Substitutions in an antibody Fv directed at small ubiquitin-related modifier

The target is small ubiquitin-related modifier (SUMO), with the sequence: VSICLFQEGVKTENDHINLKVAGQDGSVVQFKIKRHTPLSKLMKAYCERQGLSIRQIRFRFDGQPINETDTPAQLEMEDEDTIDVFQQQTGAPGSFLC

The starting Fv, numbered sequentially along each of its heavy (H:) and light (L:) chains, is: VH: QVQLQESGPGLVKPSETLSLTCTVSGGSINNPEDKWGWIRQPPGKGLEWIGSIYVSGRTNYNPSLKSRVTISVDTSKNQFSLKMNSMTAADTAVYYCARRSFYYSSGSSGGGDEAFYYWGQGTLVTVSS VL: QSALTQPPSVSGAPGQRVAISCTGSSANGRKIHYVHWYQQLPRTAPKLLIYGNSNRASGVPDRFSGSQSGTSASLVITGLQPEDEADYFCQSTDRRLRAQVFGTGTKVTVL

Modelled complex:
């Protein structure tokens, strides 16, 4: 089942693409998004659904980071393309990795 | 400088399982966004990607090999490994391990993150009775 | 699945220009998005030359350049040198399969 990121109407099927968001645990969440909608909308919706903070999550498309203003059209995304998600490891409180 | 070194047997009998290990030095196999890959090259022929793994354990495999390939990672040893079942003479090749990192280009063109920047020296695996 | 076809060989005299094509089979209508190029000297591992269509890897001379248009990409070597005699491979990603695809390879001969 896909999560729709725009108001549903009879004309939405001509102007959208389906994107997959794949977690490192093998999970996949699907979204329908218009090609010119900022991907920040998808990223926020993903974090809300998963109960995650967007500050703890990095989104990559084809290995490249996704900026808040990027759109599927700007990144030349195609239907059924996959966005990878990586959780940032928090360092131990009061200590840092060398 | 990051260095990769393949290790494992150079001779495998038909139908047996190949097991290779890539040891990483001069850097750490702990960045969750890096991918670690295996590529092979039959003598005198071209390159064939076998598969890649993130440190999380998430993998991508060549569809033509997927049914008999397992790639794994061991962060405590700074290594990643390849197992390939049911070896045949057609699997005789030099096997390379390689590292792919995400890469910010200078902002001019982007899109370099699936390139393999670091390669091991390769190890020849012969499948023979 | 996508395939990347290269000419089996190209040749040129020292100082000349050679070009190597890398052509995808885009029967599904999908574009080749990013192409990377590798040089492989005899009995050595491949070495990255060009990434992301046109960016030179560190230490690669500017006589190597890359470009991409539609379903095709090209590696150009100008001022051909004897040490450029090697095999060259392109690589791209099949996004649908999330798989890496290498080209068929091109042997460059310096006459």
């Amino acid at each position: 089942v896909s999560i729709c990121l725009f108001q549903e109407g009879v004309k939405t099927e001509n102007d959208h693409i389906n994107l997959k968001v794949a977690g490192q645990d093998g999970s996949v969440v699907q979204f329908k998004i218009k090609r010119h909608t900022p991907l920040s909308k998808l990223m926020k919706a993903y974090c809300e659904r998963q109960g995650l903070s967007i500050r703890q999550i990095r989104f990559r498309f084809d290995g490249q980071p996704i900026n808040e203003t990027d759109t599927p059209a700007q990144l030349e995304m195609e239907d059924e393309d996959t966005i990878d998600v990586f959780q940032q490891q928090t360092g131990a409180p009061g200590s840092f990795l060398c | 400088q990051v260095q990769l070194q393949e290790s494992g047997p150079g001779l495998v009998k038909p139908s047996e399982t190949l097991s290779l290990t890539c040891t990483v030095s001069g850097g750490s196999i702990n960045n969750p966004e890096d991918k670690w890959g295996w590529i092979r090259q039959p003598p005198g022929k071209g390159l064939e990607w076998i598969g890649s793994i993130y440190v999380s354990g998430r993998t991508n495999y060549n569809p033509s090999l997927k049914s008999r390939v397992t790639i794994s990672v061991d962060t405590s040893k700074n290594q990643f490994s390849l197992k390939m079942n049911s070896m045949t003479a057609a699997d005789t090749a030099v096997y390379y391990c390689a590292r792919r990192s995400f890469y910010y280009s200078s902002g001019s063109s982007g899109g370099g993150d699936e390139a393999f920047y670091y390669w091991g020296q390769g190890t020849l695996v012969t499948v023979s009775s | 699945q996508s395939a990347l076809t290269q000419p089996p060989s190209v040749s040129g005299a020292p100082g000349q220009r050679v070009a190597i094509s890398c052509t995808g089979s885009s029967a599904n209508g999908r574009k080749i998005h990013y192409v990377h190029w590798y040089q492989q000297l005899p009995r050595t591992a491949p070495k990255l030359l060009i990434y992301g269509n046109s960016n030179r890897a560190s230490g690669v001379p500017d006589r190597f350049s890359g470009s991409q248009s539609g379903t095709s990409a090209s590696l150009v070597i100008t001022g051909l040198q004897p040490e450029d005699e090697a095999d060259y491979f392109c690589q791209s990603t099949d996004r649908r399969l999330r798989a890496q695809v290498f080209g068929t390879g091109t042997k460059v001969t310096v006459l």

All structures, and all judgments of whether binding rises or falls, are computed rather than measured.

1. The first trial combines H:Y103N + H:G110D + H:G111Y with L:R30V. In CDR-H3, H:Tyr103 has no stable contact and the two glycines graze target Gln64 (unprefixed residues are the target's throughout). L:Arg30, in CDR-L1, packs against Glu78 and forms salt bridges with Glu78 and Asp81. The predicted binding call is a large loss, and the starting Fv remains the working design. The variant cannot be placed reliably. Valine cannot pair with carboxylates, which may explain the loss, although replacing two flexible glycines could also matter.

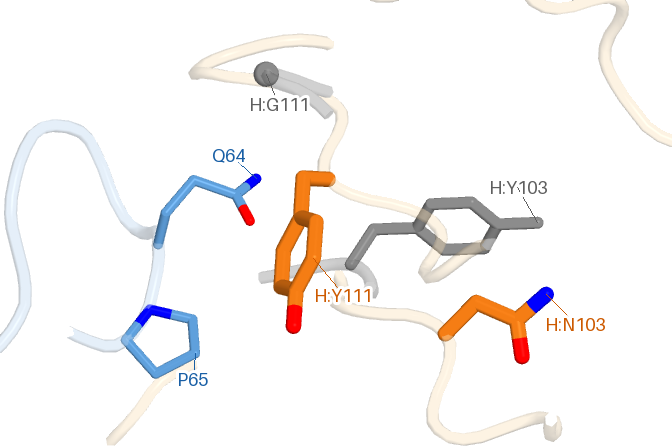
H:G111Y and H:Y103N are overlaid on the earlier pose near Gln64 and Pro65, with old side chains gray, new ones orange and target residues blue. Each close-up shows one of several predicted models, with close polar atoms joined by dashes; the description keeps to bonds found in a majority of the models.

2. This trial makes H:D113Y + H:E114H + L:K31N. H:Asp113 packs on Gly63 and hydrogen-bonds to its backbone, H:Glu114 lies near the like-charged Asp62, and L:Lys31 pairs with Glu76. Modelled binding is weakened relative to the working design. No dependable pose emerges. Any relief of repulsion at Asp62 may be outweighed by giving up the other two interactions.

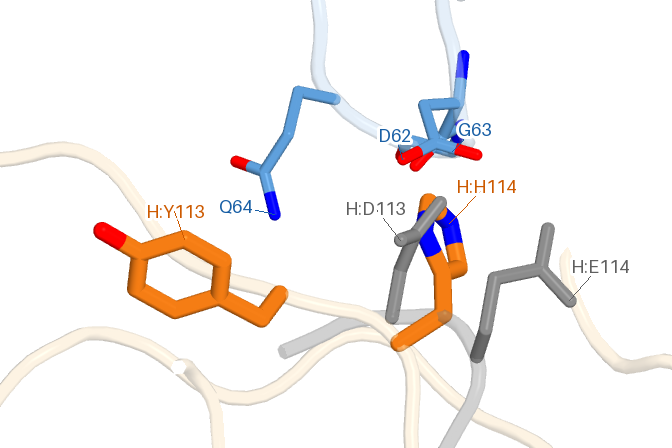
H:E114H and H:D113Y are overlaid on the earlier pose beside Asp62, Gly63 and Gln64.

3. The substitutions are H:P32L + H:D113E + L:R30L + L:K31R. H:Pro32, in CDR-H1, brushes Phe86, H:Asp113 contacts Gly63, and L:Arg30 and L:Lys31 engage the acidic loop carrying Glu76, Glu78 and Asp81. The predicted advantage goes to the working design, by a wide margin. The variant's pose is uncertain. Two substitutions conserve charge, whereas L:Leu30 puts a hydrocarbon where a cation met two carboxylates, making it a plausible but unproven cause.

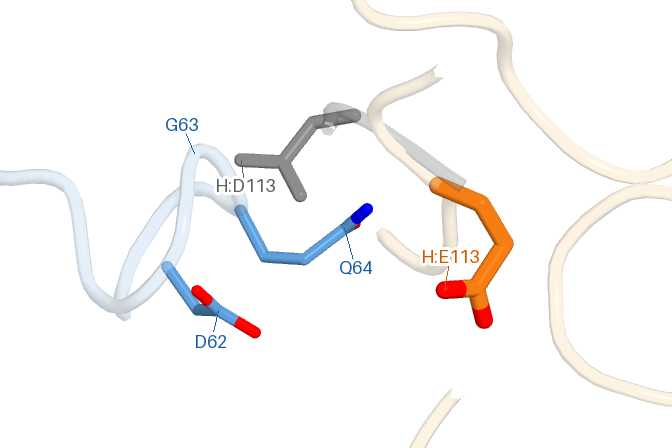
H:D113E is overlaid on the earlier pose beside Asp62, Gly63 and Gln64.

4. H:P32W is tested alone, replacing the proline at the edge of Phe86 with a large aromatic residue. With this substitution, recognition of the target is expected to deteriorate. No trustworthy pose is obtained, so contacts cannot explain the result. In this background, the extra bulk or the loss of proline's backbone restraint may unsettle CDR-H1.

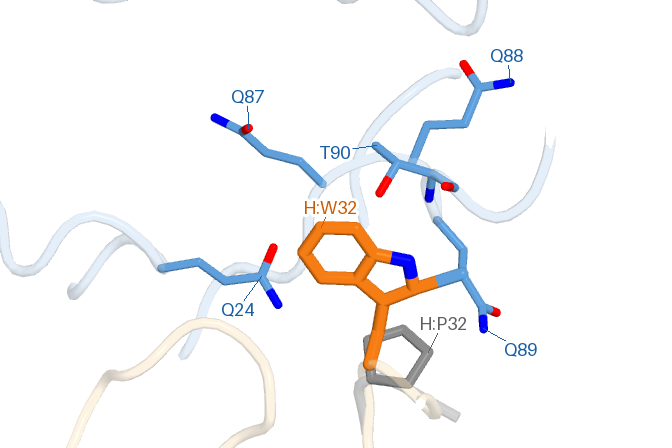
H:P32W is shown with Gln24, Gln87, Gln88, Gln89 and Thr90.

5. This trial joins H:G111N with L:Y34H + L:R95L + L:R98T. H:Gly111 and L:Tyr34 lightly touch Gln64 and Asp62, respectively. In CDR-L3, L:Arg95 packs on Phe61 and bridges Asp62 and Asp81, while L:Arg98 packs on Thr82 and pairs with Asp84. In a word, the prediction is worse. The variant has no well-defined placement. Withdrawing both arginines from an acidic surface probably costs electrostatic attraction, although their contributions are not separated.

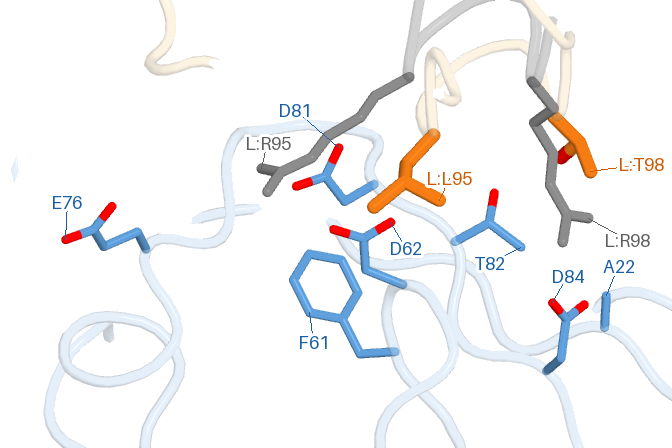
L:R95L and L:R98T are shown with Phe61, Asp62, Asp81, Thr82 and Asp84.

6. The next combination is H:E33G + H:Y54L + L:R30Y. H:Glu33 forms salt bridges with target Arg58 and Arg60 and, like H:Tyr54 in CDR-H2, packs on Phe86. L:Arg30 pairs with Glu78 and Asp81. The computed call for binding is a large loss. No reliable complex is found. Charge pairing is removed at both a basic and an acidic patch, and an aromatic neighbor of Phe86 goes too, so several causes are possible.

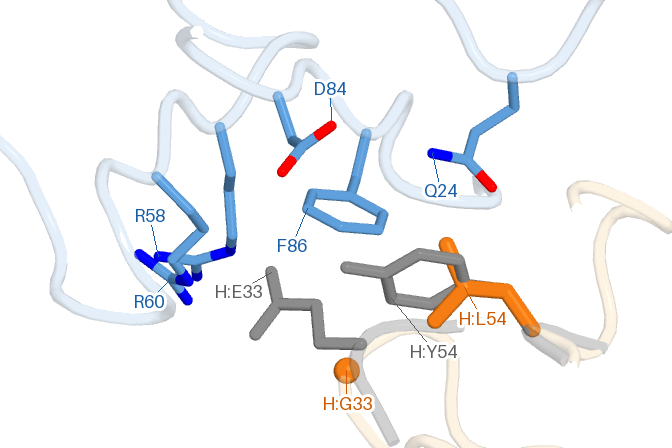
H:E33G and H:Y54L are overlaid on the earlier pose beside target Arg58, Arg60 and Phe86.

7. Here H:E114I accompanies L:Y34R + L:R95V. All three original residues lie near Asp62: H:Glu114 as a like charge, L:Tyr34 as a marginal contact, and L:Arg95 as a salt-bridge partner that also reaches Phe61 and Asp81. Predicted binding is greatly weakened relative to the working design. The pose is unresolved. The result suggests that removing an acid and adding an arginine nearby cannot substitute for a well-placed L:Arg95, although L:Arg34 may itself fit poorly.

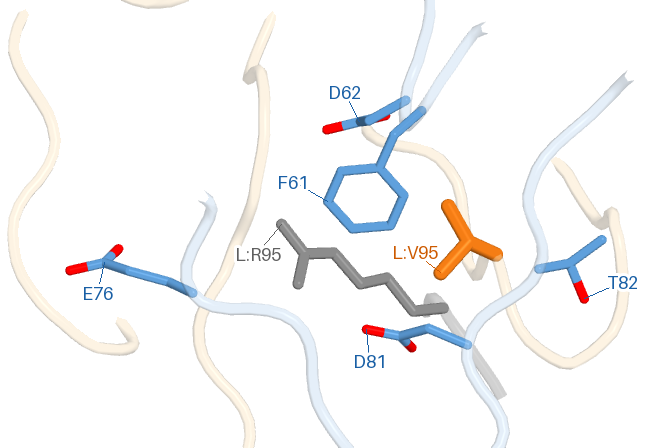
L:R95V is shown with Phe61, Asp62, Glu76, Asp81 and Thr82.

8. This trial combines H:P32W + H:G111S + H:Y117E with L:R98Q. H:Pro32 and H:Gly111 skim Phe86 and Gln64, H:Tyr117 has no steady contact, and L:Arg98 engages Thr82 and Asp84. The modelled advantage goes to the variant, which becomes the working design. H:Trp32 packs on Gln87, Gln89 and Phe96. H:Ser111 still only grazes Gln64, H:Glu117 makes no stable contact, and L:Gln98 just reaches Thr82, without the Asp84 salt bridge. The broad indole surface may contribute, but it was unfavorable alone in trial 4, so any benefit appears to depend on the accompanying substitutions.

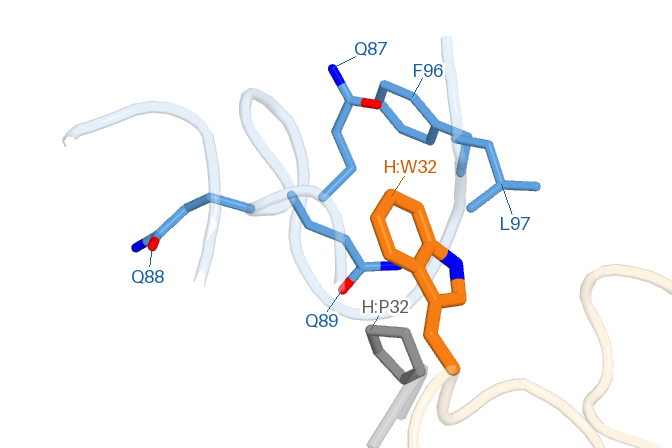
H:P32W is shown with Gln87, Gln88, Gln89, Phe96 and Leu97.

9. The substitutions are H:E33D + H:S56F + H:Y103S + L:Y34N. H:Glu33 pairs with target Arg58 and Arg60 and packs on Arg60 and Phe86. H:Ser56 hydrogen-bonds to Gln24, H:Tyr103 lacks a lasting contact, and L:Tyr34 now rests on Asp62. With these changes, recognition is predicted to improve, and all four enter the working design. The shorter H:Asp33 keeps both salt bridges but sheds the packing, H:Phe56 lies against Gln24 and Phe86, and L:Asn34 hydrogen-bonds to Asp62. H:Ser103 has no steady partner. Nearby, H:Arg58 gains backbone hydrogen bonds to Ala22 and Gly23 and packing on Gly26. Added aromatic and polar contacts with preserved charge pairing could jointly explain the gain.

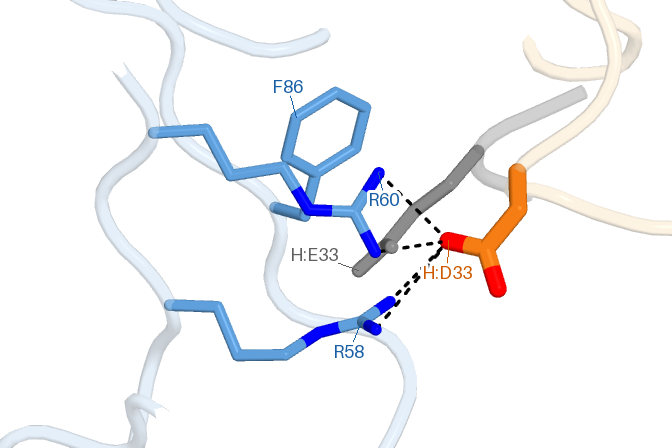
H:E33D is shown with target Arg58, Arg60 and Phe86.

10. This trial makes H:R58S + L:R30N + L:R95E. H:Arg58, in CDR-H2, binds the Ala22 and Gly23 backbone, packs on Gln24 and Gly26, and pairs with Asp84. L:Arg30 engages Glu78, Asp81 and the Asp79 backbone, while L:Arg95 contacts Phe61, Asp62, Glu78 and Asp81. In brief, the prediction is much worse. The variant finds no credible pose. Three cations are lost, and L:Glu95 would probably be repelled by the carboxylates that attracted the arginine.

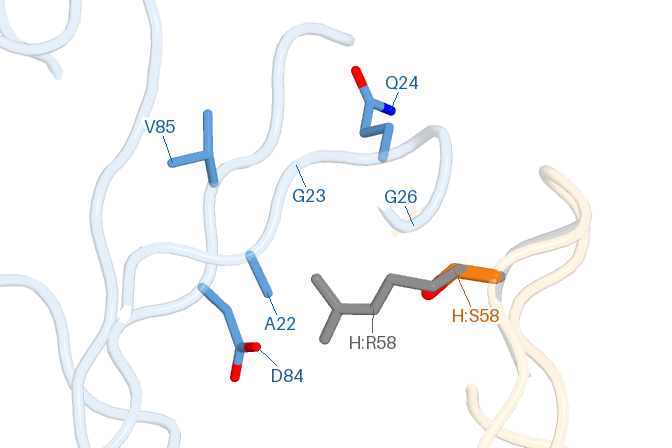
H:R58S is overlaid on the earlier pose beside Ala22, Gly23, Gln24, Gly26 and Asp84.

11. H:S111D is made alone. In the working design, H:Ser111 now hydrogen-bonds to the Asp62 backbone and packs on Gln64. The predicted binding call is a loss. H:Asp111 keeps the packing but not the hydrogen bond. A likely reason is that a carboxylate cannot donate a hydrogen bond as the serine hydroxyl can, and it also brings negative charge toward an already acidic loop.

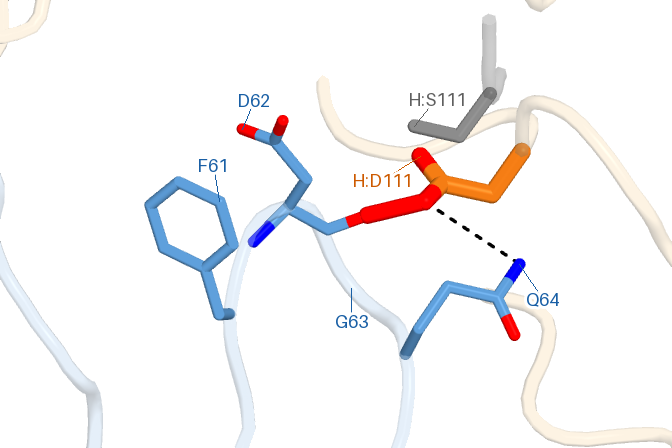
H:S111D is shown with Phe61, Asp62, Gly63 and Gln64.

12. The combination is H:F102M + H:S103D + L:R30S + L:H33Y. H:Phe102 packs on Gly63, and H:Ser103 has no steady contact. L:His33 hydrogen-bonds to Glu78, alongside the interactions of L:Arg30 with Glu78, Asp79 and Asp81. Computed binding is sharply weakened relative to the working design. The variant cannot be positioned with confidence. Altering two partners of Glu78 together may release the acidic loop, though the CDR-H3 substitutions could share responsibility.

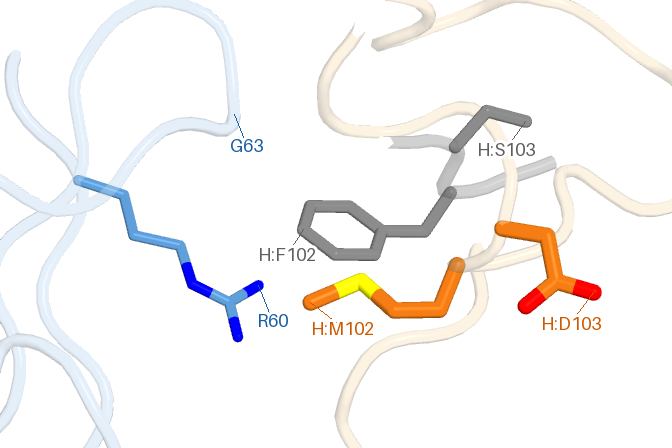
H:F102M and H:S103D are overlaid on the earlier pose near Arg60 and Gly63.

13. H:R58S is now tested by itself, replacing the arginine that spans Ala22, Gly23, Gln24, Gly26 and Asp84. The predicted advantage lies with the working design. H:Ser58 only brushes Gln24. Elsewhere, H:Phe102 leaves Gly63, H:Arg100 approaches the like-charged Arg60, and L:Lys31 gains a backbone hydrogen bond with Glu78. Serine appears to give up the arginine's contacts while offering little in return. The setback is smaller than in trial 10, suggesting that the light-chain substitutions there added to the cost.

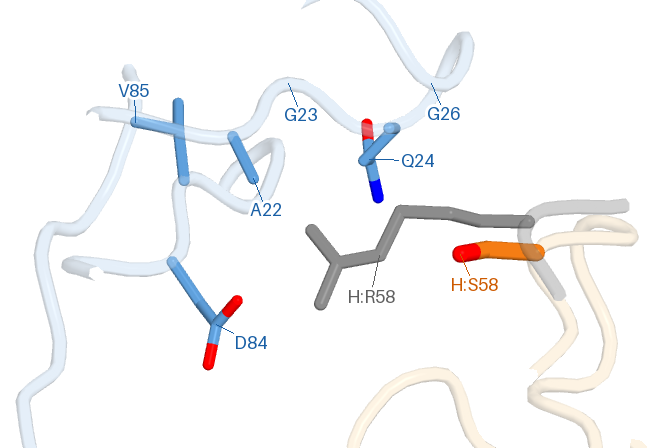
H:R58S is shown with Ala22, Gly23, Gln24, Gly26 and Asp84.

14. This trial joins H:F56S + H:F102H + H:S111F with L:R96K. H:Phe56 packs on Gln24 and Phe86, H:Phe102 on Gly63, and H:Ser111 contacts Gln64 and the Asp62 backbone. L:Arg96 lightly touches Lys20 and Glu80. With this set, recognition is expected to deteriorate. H:Ser56 scarcely reaches Gln24, and neither H:His102 nor H:Phe111 holds a contact. H:Trp32 also leaves Gln24, and H:Arg58 loses its backbone hydrogen bonds. L:Lys96 packs on Glu80 and L:Lys31 pairs with Glu76, but these gains apparently do not offset the heavy chain's losses.

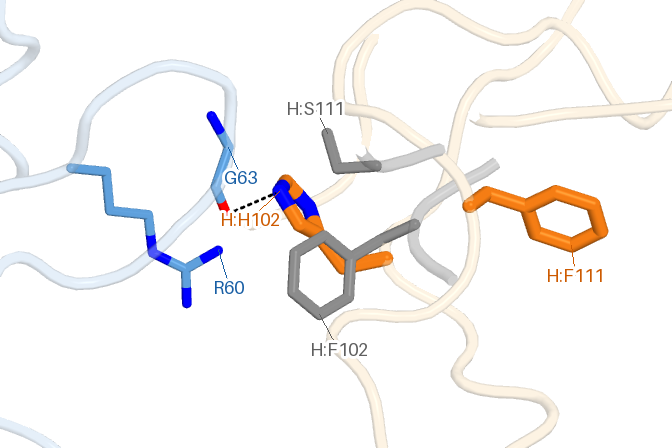
H:S111F and H:F102H are shown near Arg60 and Gly63, with the earlier binder overlaid on the new pose.

15. The substitutions are H:D33Y + H:R58T + L:R95H. H:Asp33 pairs with target Arg58 and Arg60, H:Arg58 with Asp84, and L:Arg95 with Asp62, Glu78 and Asp81. In short, the prediction is far worse. No convincing pose results. Each substitution removes a charged partner from a different part of the site, and histidine, shorter and mostly neutral, is probably a poor stand-in for L:Arg95.

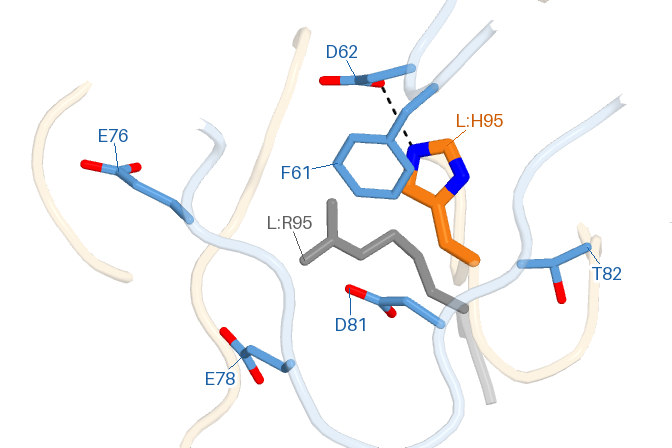
L:R95H is shown with Phe61, Asp62, Glu78 and Asp81.

16. Here H:R58N accompanies L:R30S + L:H33F + L:N34R. H:Arg58 contacts Asp84 and the segment around Gln24. In CDR-L1, L:Arg30 and L:His33 both engage Glu78, and L:Asn34 hydrogen-bonds to Asp62. The modelled binding call is a large loss. The variant's placement is undetermined. As in trial 7, an arginine at L:34 does not rescue a design that loses one elsewhere, which suggests that the position of a charge matters as well as its sign.

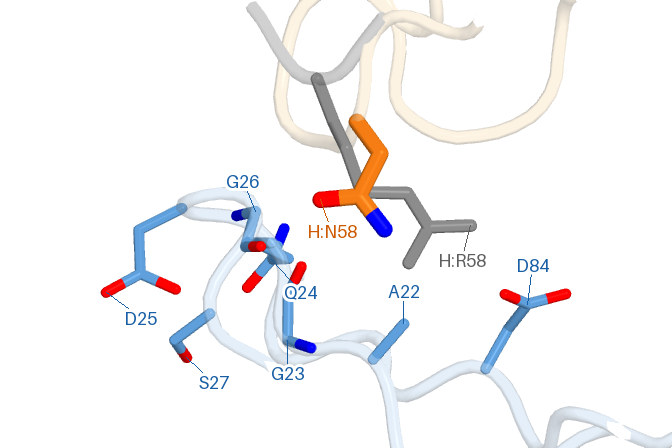
H:R58N is overlaid on the earlier pose beside Ala22, Gly23, Gln24, Gly26 and Asp84.

17. H:R58P is made alone, replacing the arginine that bonds to the Ala22 and Gly23 backbone, packs on Gln24 and Gly26, and pairs with Asp84. Predicted binding is improved, and the variant becomes the working design. H:Pro58 packs on the strand residues Ala22 and Asp84. H:Trp32 leaves Gln24 and gains packing on target Arg58 and Phe86, H:Val55 gains a backbone hydrogen bond with Gln24, and H:Phe56 leaves Gln24 and Phe86. The arginine is therefore dispensable. Unlike serine, proline offers a compact nonpolar ring and a restrained backbone, which may let CDR-H2 and its neighbors settle more favorably.

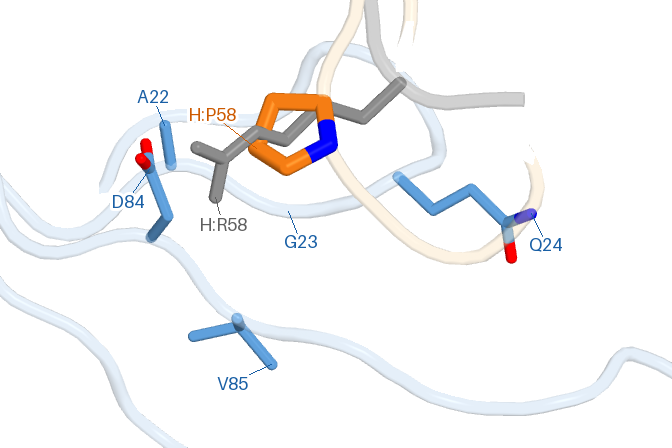
H:R58P is shown with Ala22, Gly23, Gln24 and Asp84, with the earlier binder overlaid on the new pose.

18. This trial makes H:K35A + H:E114G + H:E117Y, the last restoring the original tyrosine. None of the outgoing residues has a steady target contact. The computed advantage goes to the variant, and all three substitutions are kept. The new residues also lack stable contacts, so the effect appears indirect. H:Arg100 gains a salt bridge with Asp62, and H:Phe102 packs on Asp62 and Gly63. H:Asp113 moves off the like-charged Asp62, while L:Arg95 loses its bridge to Asp81. Fewer acids and a more flexible CDR-H3 may allow this rearrangement, but no substitution is tested separately.

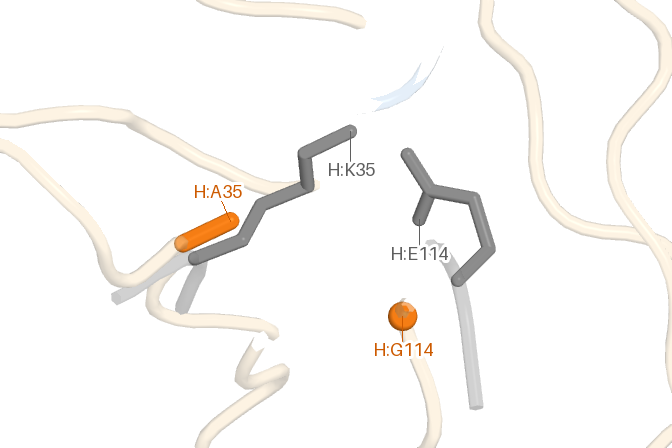
H:K35A and H:E114G are shown, with no target residue close enough to be drawn.

The variant from trial 18 is the best overall, with a confidently modelled interface and predicted binding far better than at the start. It carries H:P32W + H:E33D + H:K35A + H:S56F + H:R58P + H:Y103S + H:G111S + H:E114G and L:Y34N + L:R98Q.

Its sequence is: VH: QVQLQESGPGLVKPSETLSLTCTVSGGSINNWDDAWGWIRQPPGKGLEWIGSIYVFGPTNYNPSLKSRVTISVDTSKNQFSLKMNSMTAADTAVYYCARRSFSYSSGSSGSGDGAFYYWGQGTLVTVSS VL: QSALTQPPSVSGAPGQRVAISCTGSSANGRKIHNVHWYQQLPRTAPKLLIYGNSNRASGVPDRFSGSQSGTSASLVITGLQPEDEADYFCQSTDRRLQAQVFGTGTKVTVL

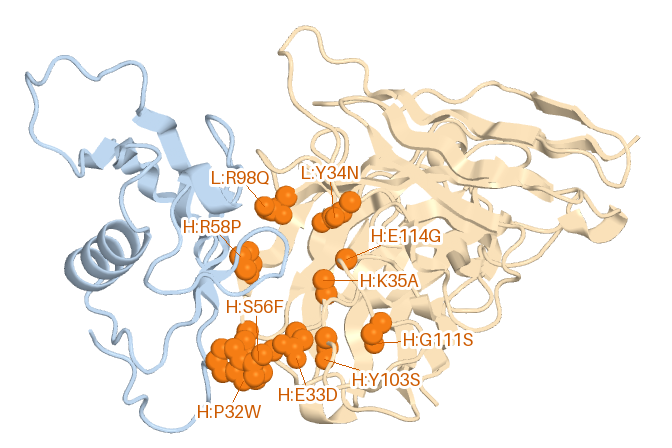
The final complex is shown with the target pale blue, the binder pale orange and side chains that differ from the start as orange spheres.

Against this target, the predictions favor long cationic side chains at the acidic loops: L:Arg30 at Glu78 and Asp81, and L:Arg95 and H:Arg100 at Asp62. Every variant replacing L:Arg30 or L:Arg95 fares worse, though neither is changed alone. The basic patch at Arg60 is best met by an acid at H:33, here aspartate.

The strand surface and adjoining loop favor rings. H:Trp32 and H:Tyr54 pack on Phe86, H:Phe56 on Gln87 and Gln88, and H:Pro58 on Ala22 and Asp84, while H:Phe102 covers Asp62 and Gly63. The tryptophan is favored only in combination with other substitutions. A salt bridge to Asp84 appears unnecessary, since a neutral L:Gln98 bonding to the Thr82 backbone and proline at H:58 both suit the best design.

The predictions argue against serine at H:58, aspartate at H:111 and, more tentatively, other acids near Asp62, or stripping the light-chain arginines in the hope that a charge placed nearby will compensate.